The binder, an antibody Fv, covers a mostly helical surface of a Streptococcus ABM domain-containing protein, along with a neighbouring loop and a little of a strand.

Target sequence: MKIINASFFIKADKREEFLADTLPLIRSSRAESGNISYQLYEAIDTPNQFVMVEEWQDQTAIDQHNSNPLLIQLLENLKMYSSAEPIIKVTEG

Starting antibody: VH: EVQLVQSGAEVKKPGESLKISCKGSGYFLSLYATAWVRQMPGKGLEWMGMIILLEDDIRYSPSFQGQVTISADKSITTAYLQWSSLKASDTAMYYCARGLGLYLPIFLYWGQGTLVTVSS VL: DIVMTQTPLSSPVTLGQPASISCRSSQSLKKSNGDTLLSWLQQRPGQPPRLLIYKVSNRASGVPDRFSGSGAGTDFTLKISRVEAEDVGVYYCMQTTKRPFTFGGGTKVEIK

Predicted structure:
């Protein structure tokens, strides 16, 4: 099992665009056969600081997720939305 | 808008060093593969290698291993290709290309190319 | 290394007629996740390569629908249904399934 924490630092005036990209991605990702969980959280004390917490069966599932068109779209837009570079951490569960 | 802008043409002598650049805009360099591709005059395309900063992963084609160095500076969204000692056979057009999405070596965006001429 | 063999080397075509380019790999390009990372690139005279088709049959954004890709395993085809003047150039297949990534030798499409 693989665990991914992807932290996003979003500009206040781009919050709605970021959420418009990510909410369909969450639904699509949960429907992928190798997905165990896929959830977006926001820091209570730091508005517009998000973390996507993901659990995947194995690297093959992650490789397939990397081809998800909604993920590709989010990443292409991410520079425009972000106040700082995202932080992505992958661990074994 | 994603763009890749390469450094200008170079005229060099054998034995000289060279570092050429590929400056990206509109994306975070660390999230994508950046590849270097050689095209010798009148010839086809050759993959030289690539870098993915998020993985600290630099991979070379066996034909170029030890012949060039690939590196990057994410603070200015720039990838580099470097020779310590140029040969006349290094005369070619060099392209950089950016992958599509995380870990997808599908090269959608290409730089304009950097012509390197090495002659005595 | 996976060897990519393109045929023909040159394809002179009358405007408005179809063109077909074949690419064969020395081994299967299918990954364990089911993806087949076979791309087609166009290089117009004096220009950098341009991605036309990825994963065998997917057109990149902005590529006209007269371009189509097909194939599986080791055998792949790029078709141009009606060649236009702007389609002149060299076409390359590229595999990125297994490092080192390799290109076919190229096919020159030109108007006769």
């Amino acid at each position: 099992m693989k665990i991914i924490n992807a932290s996003f630092f979003i500009k206040a005036d781009k919050r709605e665009e970021f959420l418009a990209d990510t909410l369909p991605l969450i639904r699509s990702s949960r429907a992928e056969s190798g997905n165990i969980s896929y959830q977006l959280y926001e820091a209570i004390d730091t508005p517009n600081q998000f973390v996507m917490v993901e659990e995947w069966q194995d690297q093959t599932a992650i490789d397939q997720h990397n081809s998800n068109p909604l993920l590709i779209q989010l990443l292409e837009n991410l520079k425009m939305y972000s106040s700082a570079e995202p932080i992505i951490k992958v661990t074994e569960g | 808008e994603v763009q890749l802008v390469q450094s200008g043409a170079e005229v060099k002598k054998p034995g000289e060093s060279l570092k050429i650049s590929c400056k990206g805009s509109g994306y975070f360099l660390s999230l994508y593969a950046t590849a270097w591709v050689r095209q010798m005059p009148g010839k086809g395309l050759e993959w030289m290698g690539m870098i993915i900063l998020l993985e600290d992963d630099i991979r070379y084609s066996p034909s170029f291993q030890g012949q060039v160095t690939i590196s990057a500076d994410k603070s200015i969204t720039t990838a580099y290709l470097q020779w310590s000692s140029l040969k006349a056979s290094d005369t070619a057009m060099y392209y950089c290309a950016r992958g599509l999405g995380l870990y997808l070596p599908i090269f959608l965006y290409w730089g304009q190319g950097t012509l390197v001429t090495v002659s005595s | 290394d996976i060897v990519m063999t393109q045929t023909p080397l040159s394809s002179p075509v009358t405007l408005g007629q179809p063109a077909s380019i074949s690419c064969r790999s020395s081994q299967s390009l299918k990954k364990s996740n089911g993806d087949t990372l076979l791309s087609w690139l166009q290089q117009r005279p004096g220009q950098p390569p341009r991605l036309l088709i990825y994963k065998v049959s997917n057109r990149a954004s902005g590529v006209p629908d007269r371009f189509s890709g097909s194939g599986a395993g080791t055998d792949f085809t790029l078709k141009i249904s009606r060649v236009e003047a702007e389609d002149v150039g060299v076409y390359y297949c590229m595999q990125t399934t297994k490092r080192p990534f390799t290109f076919g030798g190229g096919t020159k499409v030109e108007i006769k």

Binding is judged from modelled interfaces, so structures and outcomes alike are computed, not measured. H: and L: mark the antibody's heavy and light chains, each numbered sequentially, and residues without a prefix belong to the target. Each trial modifies the current lead, initially the starting antibody.

Trial 1. Does changing H:Phe28 to His, H:Leu31 to Trp, H:Leu54 to Ile and L:Lys55 to Gln favour or disfavour binding?

Prediction: It strongly disfavours binding. In the current lead, H:Phe28 in CDR-H1 rests against Leu78, Lys79, Ser82, Ala84, Glu85 and Pro86. H:Leu31 meets Pro86, H:Leu54 in CDR-H2 meets Ile88, and L:Lys55 in CDR-L2 grazes Ser67. The variant cannot be placed reliably, perhaps because this largely nonpolar packing is disturbed.

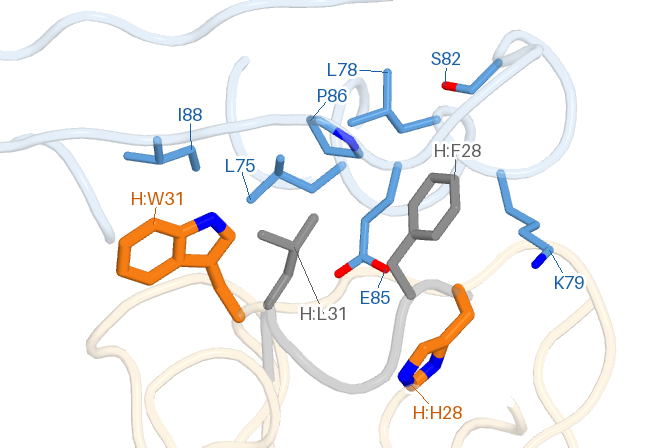
H:Phe28 to His and H:Leu31 to Trp, overlaid on the earlier pose, with old side chains gray, new ones orange and target residues, including Leu78 and Pro86, blue. The close-ups each come from a single predicted structure, whose polar contacts are dashed; the text goes by what most predictions agree on, which may be fewer bonds.

Trial 2. How is the thermodynamic favourability of binding affected by changing H:Phe28 to His and H:Tyr103 to His?

Prediction: It falls sharply, and no dependable pose emerges. H:Tyr103 in CDR-H3 only brushes Asn66, so the likelier cause is the smaller, more polar ring replacing the well-packed H:Phe28.

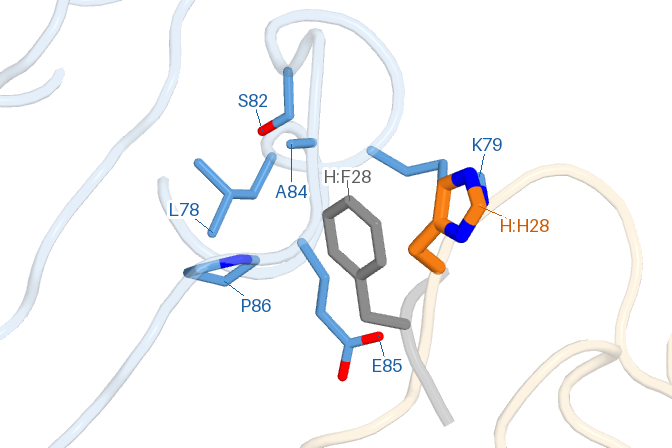
H:Phe28 to His, overlaid on the earlier pose beside Leu78, Lys79 and Pro86.

Trial 3. Might changing H:Gly26 to Arg and H:Tyr103 to His make binding poorer?

Prediction: No; this variant should bind better, and it becomes the current lead. Before and after, H:26 in CDR-H1 only skims Glu76 and Lys79, and H:103 skims Asn66. Nearby, H:Leu102 gains a backbone hydrogen bond to Asn66, which may explain the improvement, though neither change can be credited alone. That H:His103 is tolerated here adds to the suspicion of H:His28 in trial 2.

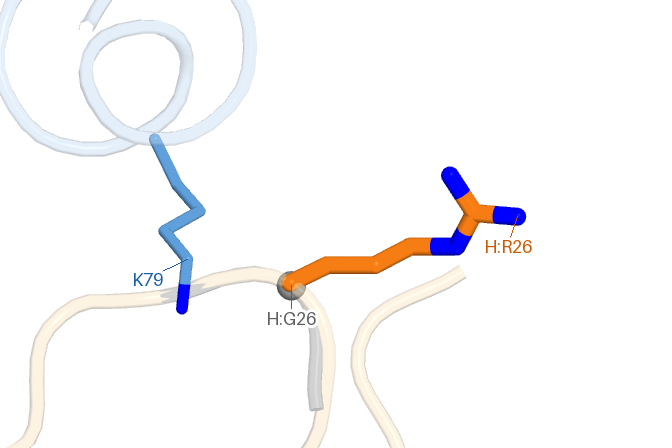
H:Gly26 to Arg, with Lys79.

Trial 4. Does changing H:Leu102 to Arg favour or disfavour binding?

Prediction: It greatly disfavours binding. This CDR-H3 leucine lies against Leu75 while its backbone bonds to Asn66. Arginine leaves the pose uncertain, plausibly because a long, charged side chain suits that hydrophobic spot poorly.

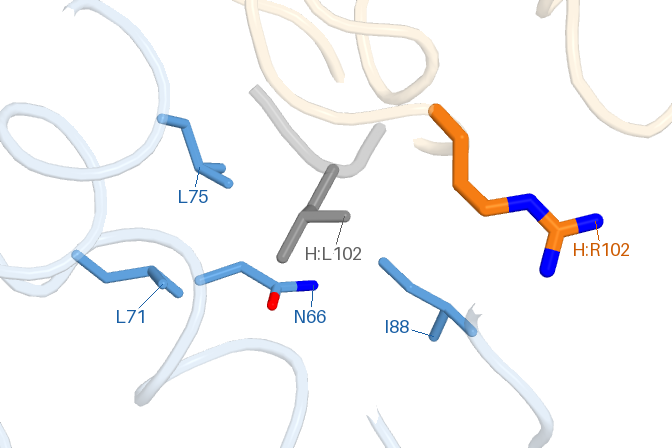
H:Leu102 to Arg, overlaid on the earlier pose among Asn66, Leu71, Leu75 and Ile88.

Trial 5. What happens to the favourability of binding on changing H:Arg98 to His and L:Asn33 to Ser?

Prediction: It drops steeply. H:Arg98 in CDR-H3 forms a salt bridge with Glu76, whereas the shorter, mostly neutral histidine finds no stable partner. In CDR-L1, serine turns a glancing contact into packing and a hydrogen bond with Gln64.

The pose shifts, adding contacts with Ile88, Leu75 and Gln59 but breaking the hydrogen bonds of H:Tyr32 and H:Leu102 and a salt bridge between framework H:Lys74 and Glu85. Losing the arginine may trigger this rearrangement.

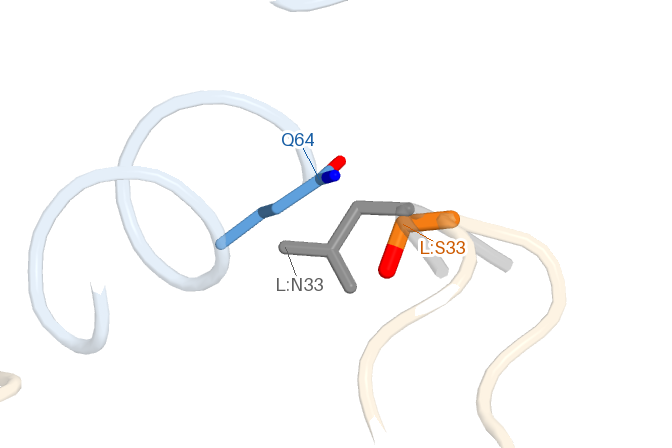
L:Asn33 to Ser beside Gln64, with the old binder overlaid on the new pose.

Trial 6. Should changing H:Phe28 to Arg and H:Tyr32 to Lys weaken binding?

Prediction: Yes, far poorer binding is expected, with no convincing pose. CDR-H1 gives up both the phenylalanine's packing and the tyrosine that hydrogen-bonds to the Leu75 backbone. Flexible, charged side chains are probably poor substitutes for these rings.

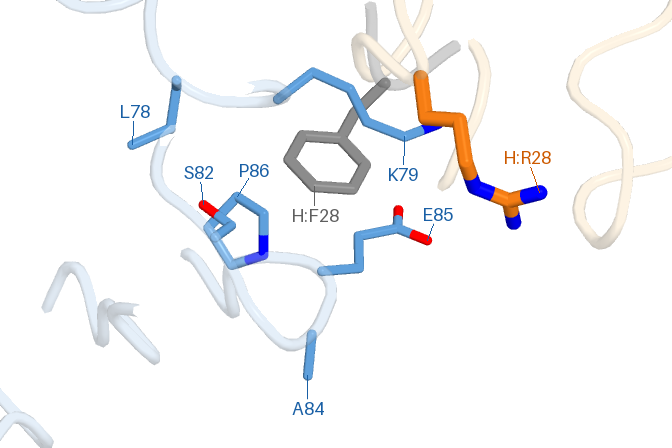
H:Phe28 to Arg, overlaid on the earlier pose near Leu78, Lys79 and Glu85.

Trial 7. Is binding favoured or disfavoured by changing H:Tyr32 to Ile, H:Leu102 to Phe, L:Asn33 to Leu and L:Asp35 to His?

Prediction: It is heavily disfavoured. The changes remove side chains that hydrogen-bond to the Leu75 backbone (H:Tyr32) and Ser67 (L:Asp35), add bulk beside Leu75, and make the lightly engaged L:33 nonpolar. Without a reliable pose, their effects cannot be separated.

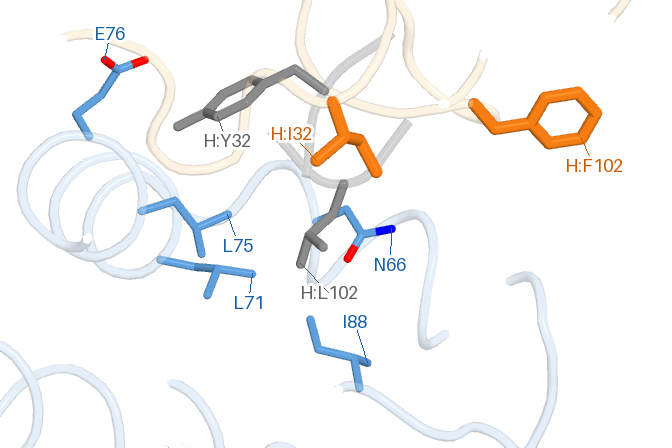
H:Leu102 to Phe and H:Tyr32 to Ile, overlaid on the earlier pose near Asn66, Leu75 and Glu76.

Trial 8. How does the favourability of binding respond to changing H:Phe28 to Leu and H:Tyr109 to Met?

Prediction: It goes far down, and the pose is unresolved. H:Tyr109 in CDR-H3 hardly reaches Glu76, while H:Phe28 packs extensively. Hydrophobicity without a broad ring may be insufficient at H:28, although the methionine could also contribute.

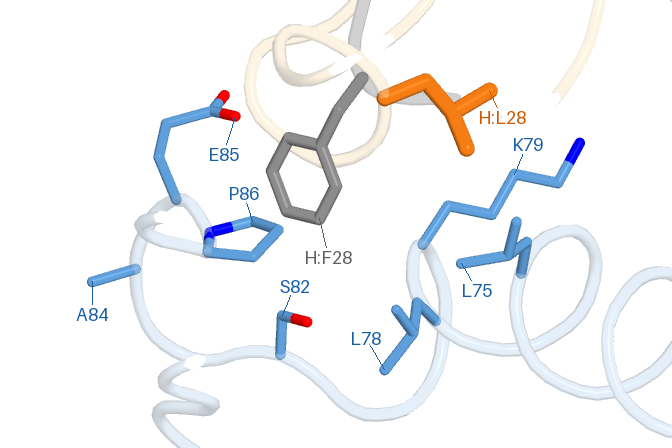
H:Phe28 to Leu, with Leu78, Lys79 and Pro86.

Trial 9. Might changing H:Leu104 to Ile make binding poorer?

Prediction: No; binding should be similar, and the current lead stays. This CDR-H3 leucine grazes Asn66, Ser67 and Ile72. Isoleucine settles against Ile72, but the hydrogen bonds from H:Leu102 to Asn66 and L:Asp35 to Ser67 disappear, apparently cancelling the gain.

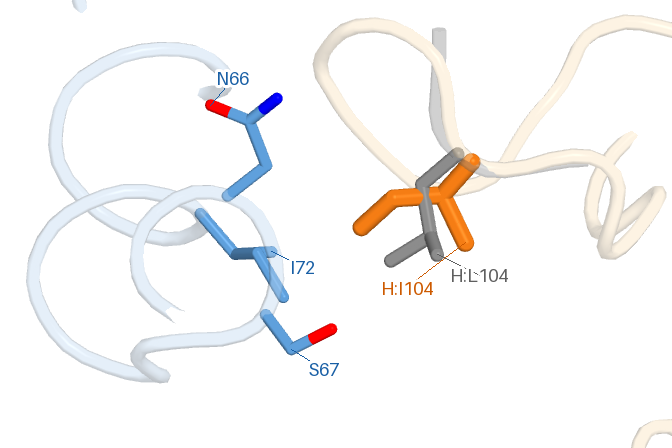
H:Leu104 to Ile, with Asn66, Ser67 and Ile72.

Trial 10. Does changing H:Ser30 to Met, H:Arg98 to Glu, H:His103 to Tyr and L:Asn33 to Asp favour or disfavour binding?

Prediction: It strongly disfavours binding, leaving no trustworthy pose. Methionine cannot replace the hydrogen bond from H:Ser30 to Glu85, and H:103 returns to its original, marginal tyrosine. Charge repulsion is a plausible factor, since one new acid replaces the partner of Glu76 and the other sits near Asp63.

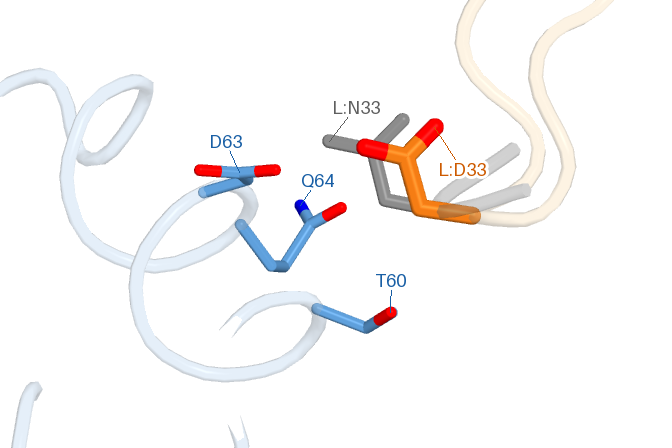
L:Asn33 to Asp, overlaid on the earlier pose beside Thr60, Asp63 and Gln64.

Trial 11. How is the favourability of binding affected by changing H:Ala33 to Trp?

Prediction: It goes up, and the change joins the current lead. Neither residue at this CDR-H1 position touches the target consistently, so direct contact does not explain the gain. H:Tyr109 acquires a hydrogen bond to Glu76, suggesting that the larger side chain adjusts neighbouring loops.

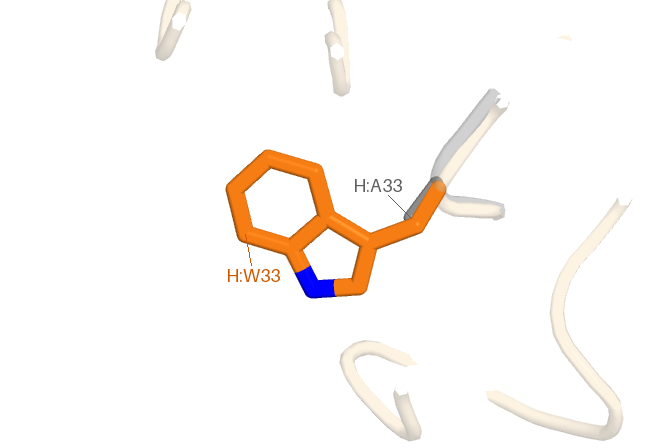
H:Ala33 to Trp, with no target residue near enough to draw.

Trial 12. Would changing L:Asn33 to Trp be expected to weaken binding?

Prediction: Yes, much poorer binding is expected. In the current lead, L:Asn33 now rests against Asp63. The variant has no clear placement, and its bulky ring may not fit this polar patch.

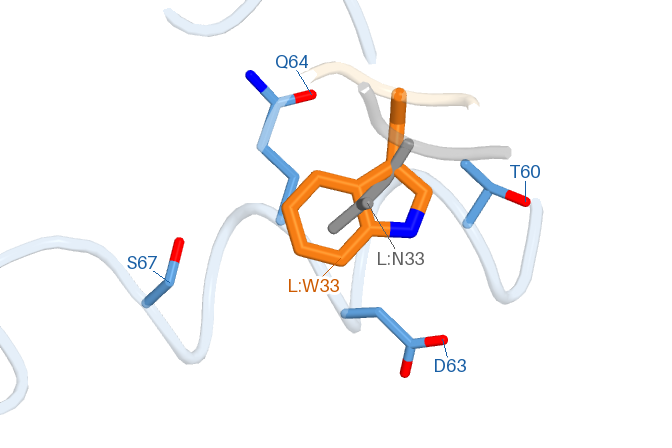
L:Asn33 to Trp, with Thr60, Asp63, Gln64 and Ser67.

Trial 13. Is binding favoured or disfavoured by changing H:Phe28 to Asn and L:Asn33 to Leu?

Prediction: It is greatly disfavoured, and the pose becomes uncertain. A small polar amide replaces the ring against Leu78 and Pro86, while a nonpolar group replaces the amide against Asp63. Either mismatch could be responsible.

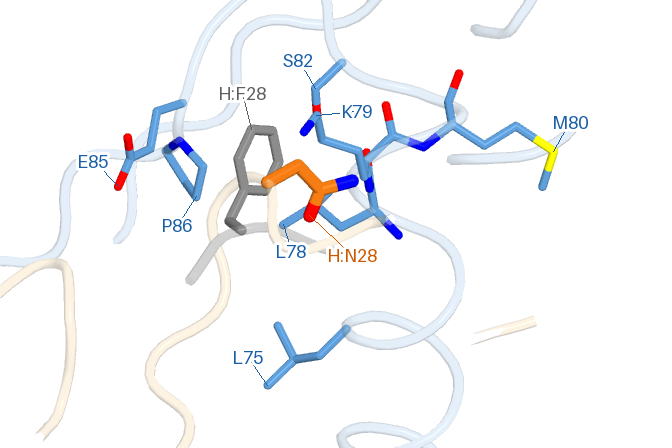
H:Phe28 to Asn, overlaid on the earlier pose near Leu78, Lys79 and Pro86.

Trial 14. What happens to the favourability of binding on changing H:Leu31 to Tyr and L:Ser32 to Thr?

Prediction: It falls sharply, with no dependable pose. H:Leu31 lies against Pro86, whereas L:Ser32 in CDR-L1 merely brushes Thr60. A large aromatic at H:31 may crowd the target's loop, consistent with trial 1, though neither trial isolates it.

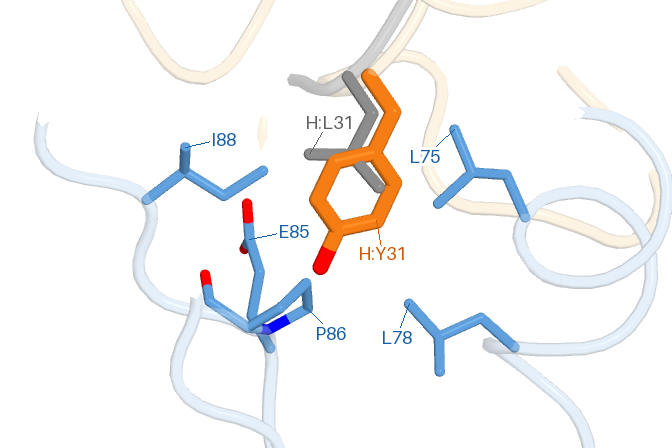
H:Leu31 to Tyr, overlaid on the earlier pose near Glu85, Pro86 and Ile88.

Trial 15. Might changing H:Ile52 to Phe, H:Leu104 to Ile, L:Lys31 to Ala and L:Asn33 to Thr make binding poorer?

Prediction: No; it should improve, and all four changes are kept. L:Thr33 retains the Asp63 contact and adds packing and a backbone hydrogen bond with Gln64. H:Leu104 by now rests on Ile72, and isoleucine reaches Asn66 as well. H:52 in CDR-H2 and L:31 in CDR-L1 make no lasting target contact before or after. The added contacts plausibly help, but the credit belongs to the set.

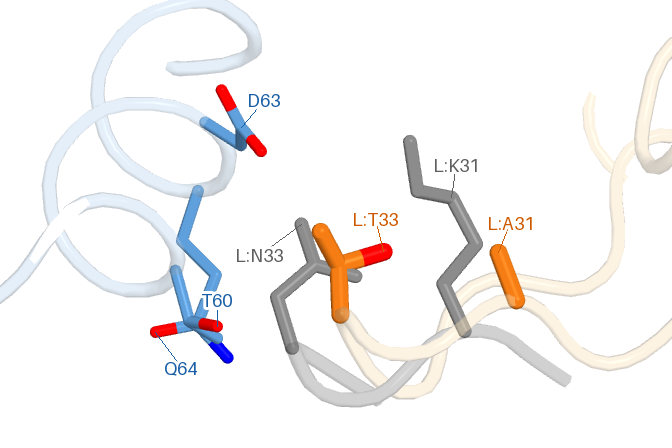
L:Asn33 to Thr and L:Lys31 to Ala, with Thr60, Asp63 and Gln64.

The best design combines the changes from trials 3, 11 and 15 and is predicted to bind far better than the start, with a confidently modelled interface.

Final antibody: VH: EVQLVQSGAEVKKPGESLKISCKGSRYFLSLYWTAWVRQMPGKGLEWMGMIFLLEDDIRYSPSFQGQVTISADKSITTAYLQWSSLKASDTAMYYCARGLGLHIPIFLYWGQGTLVTVSS VL: DIVMTQTPLSSPVTLGQPASISCRSSQSLKASTGDTLLSWLQQRPGQPPRLLIYKVSNRASGVPDRFSGSGAGTDFTLKISRVEAEDVGVYYCMQTTKRPFTFGGGTKVEIK

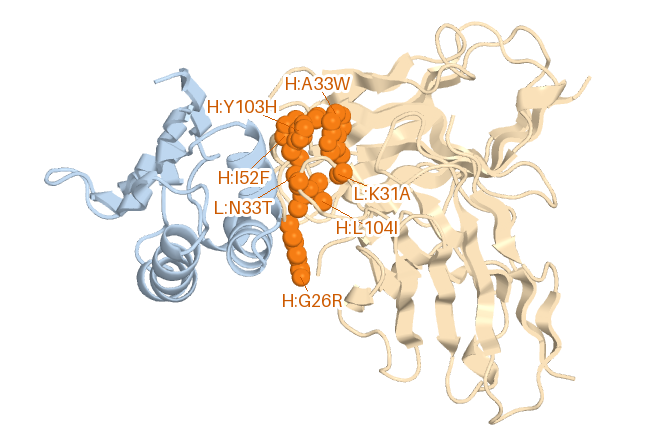
The final complex, with the target pale blue, the binder pale orange and side chains that differ from the start as orange spheres.

The predictions favour an interface carried mainly by the heavy chain. Its packing comes from phenylalanine at H:28, against Leu78, Lys79 and the following loop, and from aliphatic side chains at H:31 (Pro86), H:54 (Ile88), H:100 (Ile72), H:102 (Asn66) and H:104 (Asn66 and Ile72).

They also favour partners for the target's acids: positive H:Arg98 and hydrogen-bonding H:Tyr109 for Glu76, and likewise H:Lys74 and H:Ser30 for Glu85. H:Tyr32 bonds to the Leu75 backbone, and the H:102 backbone to Asn66. A compact, neutral polar residue such as threonine appears to suit L:33, beside Asp63 and Gln64, while tryptophan at H:33 seems to help indirectly.

The clearest things to avoid are arginine at H:102 and tryptophan at L:33, each tested alone. On the weaker evidence of combined changes, the predictions also discourage replacing H:Phe28, H:Tyr32 or H:Arg98, or putting a large aromatic at H:31.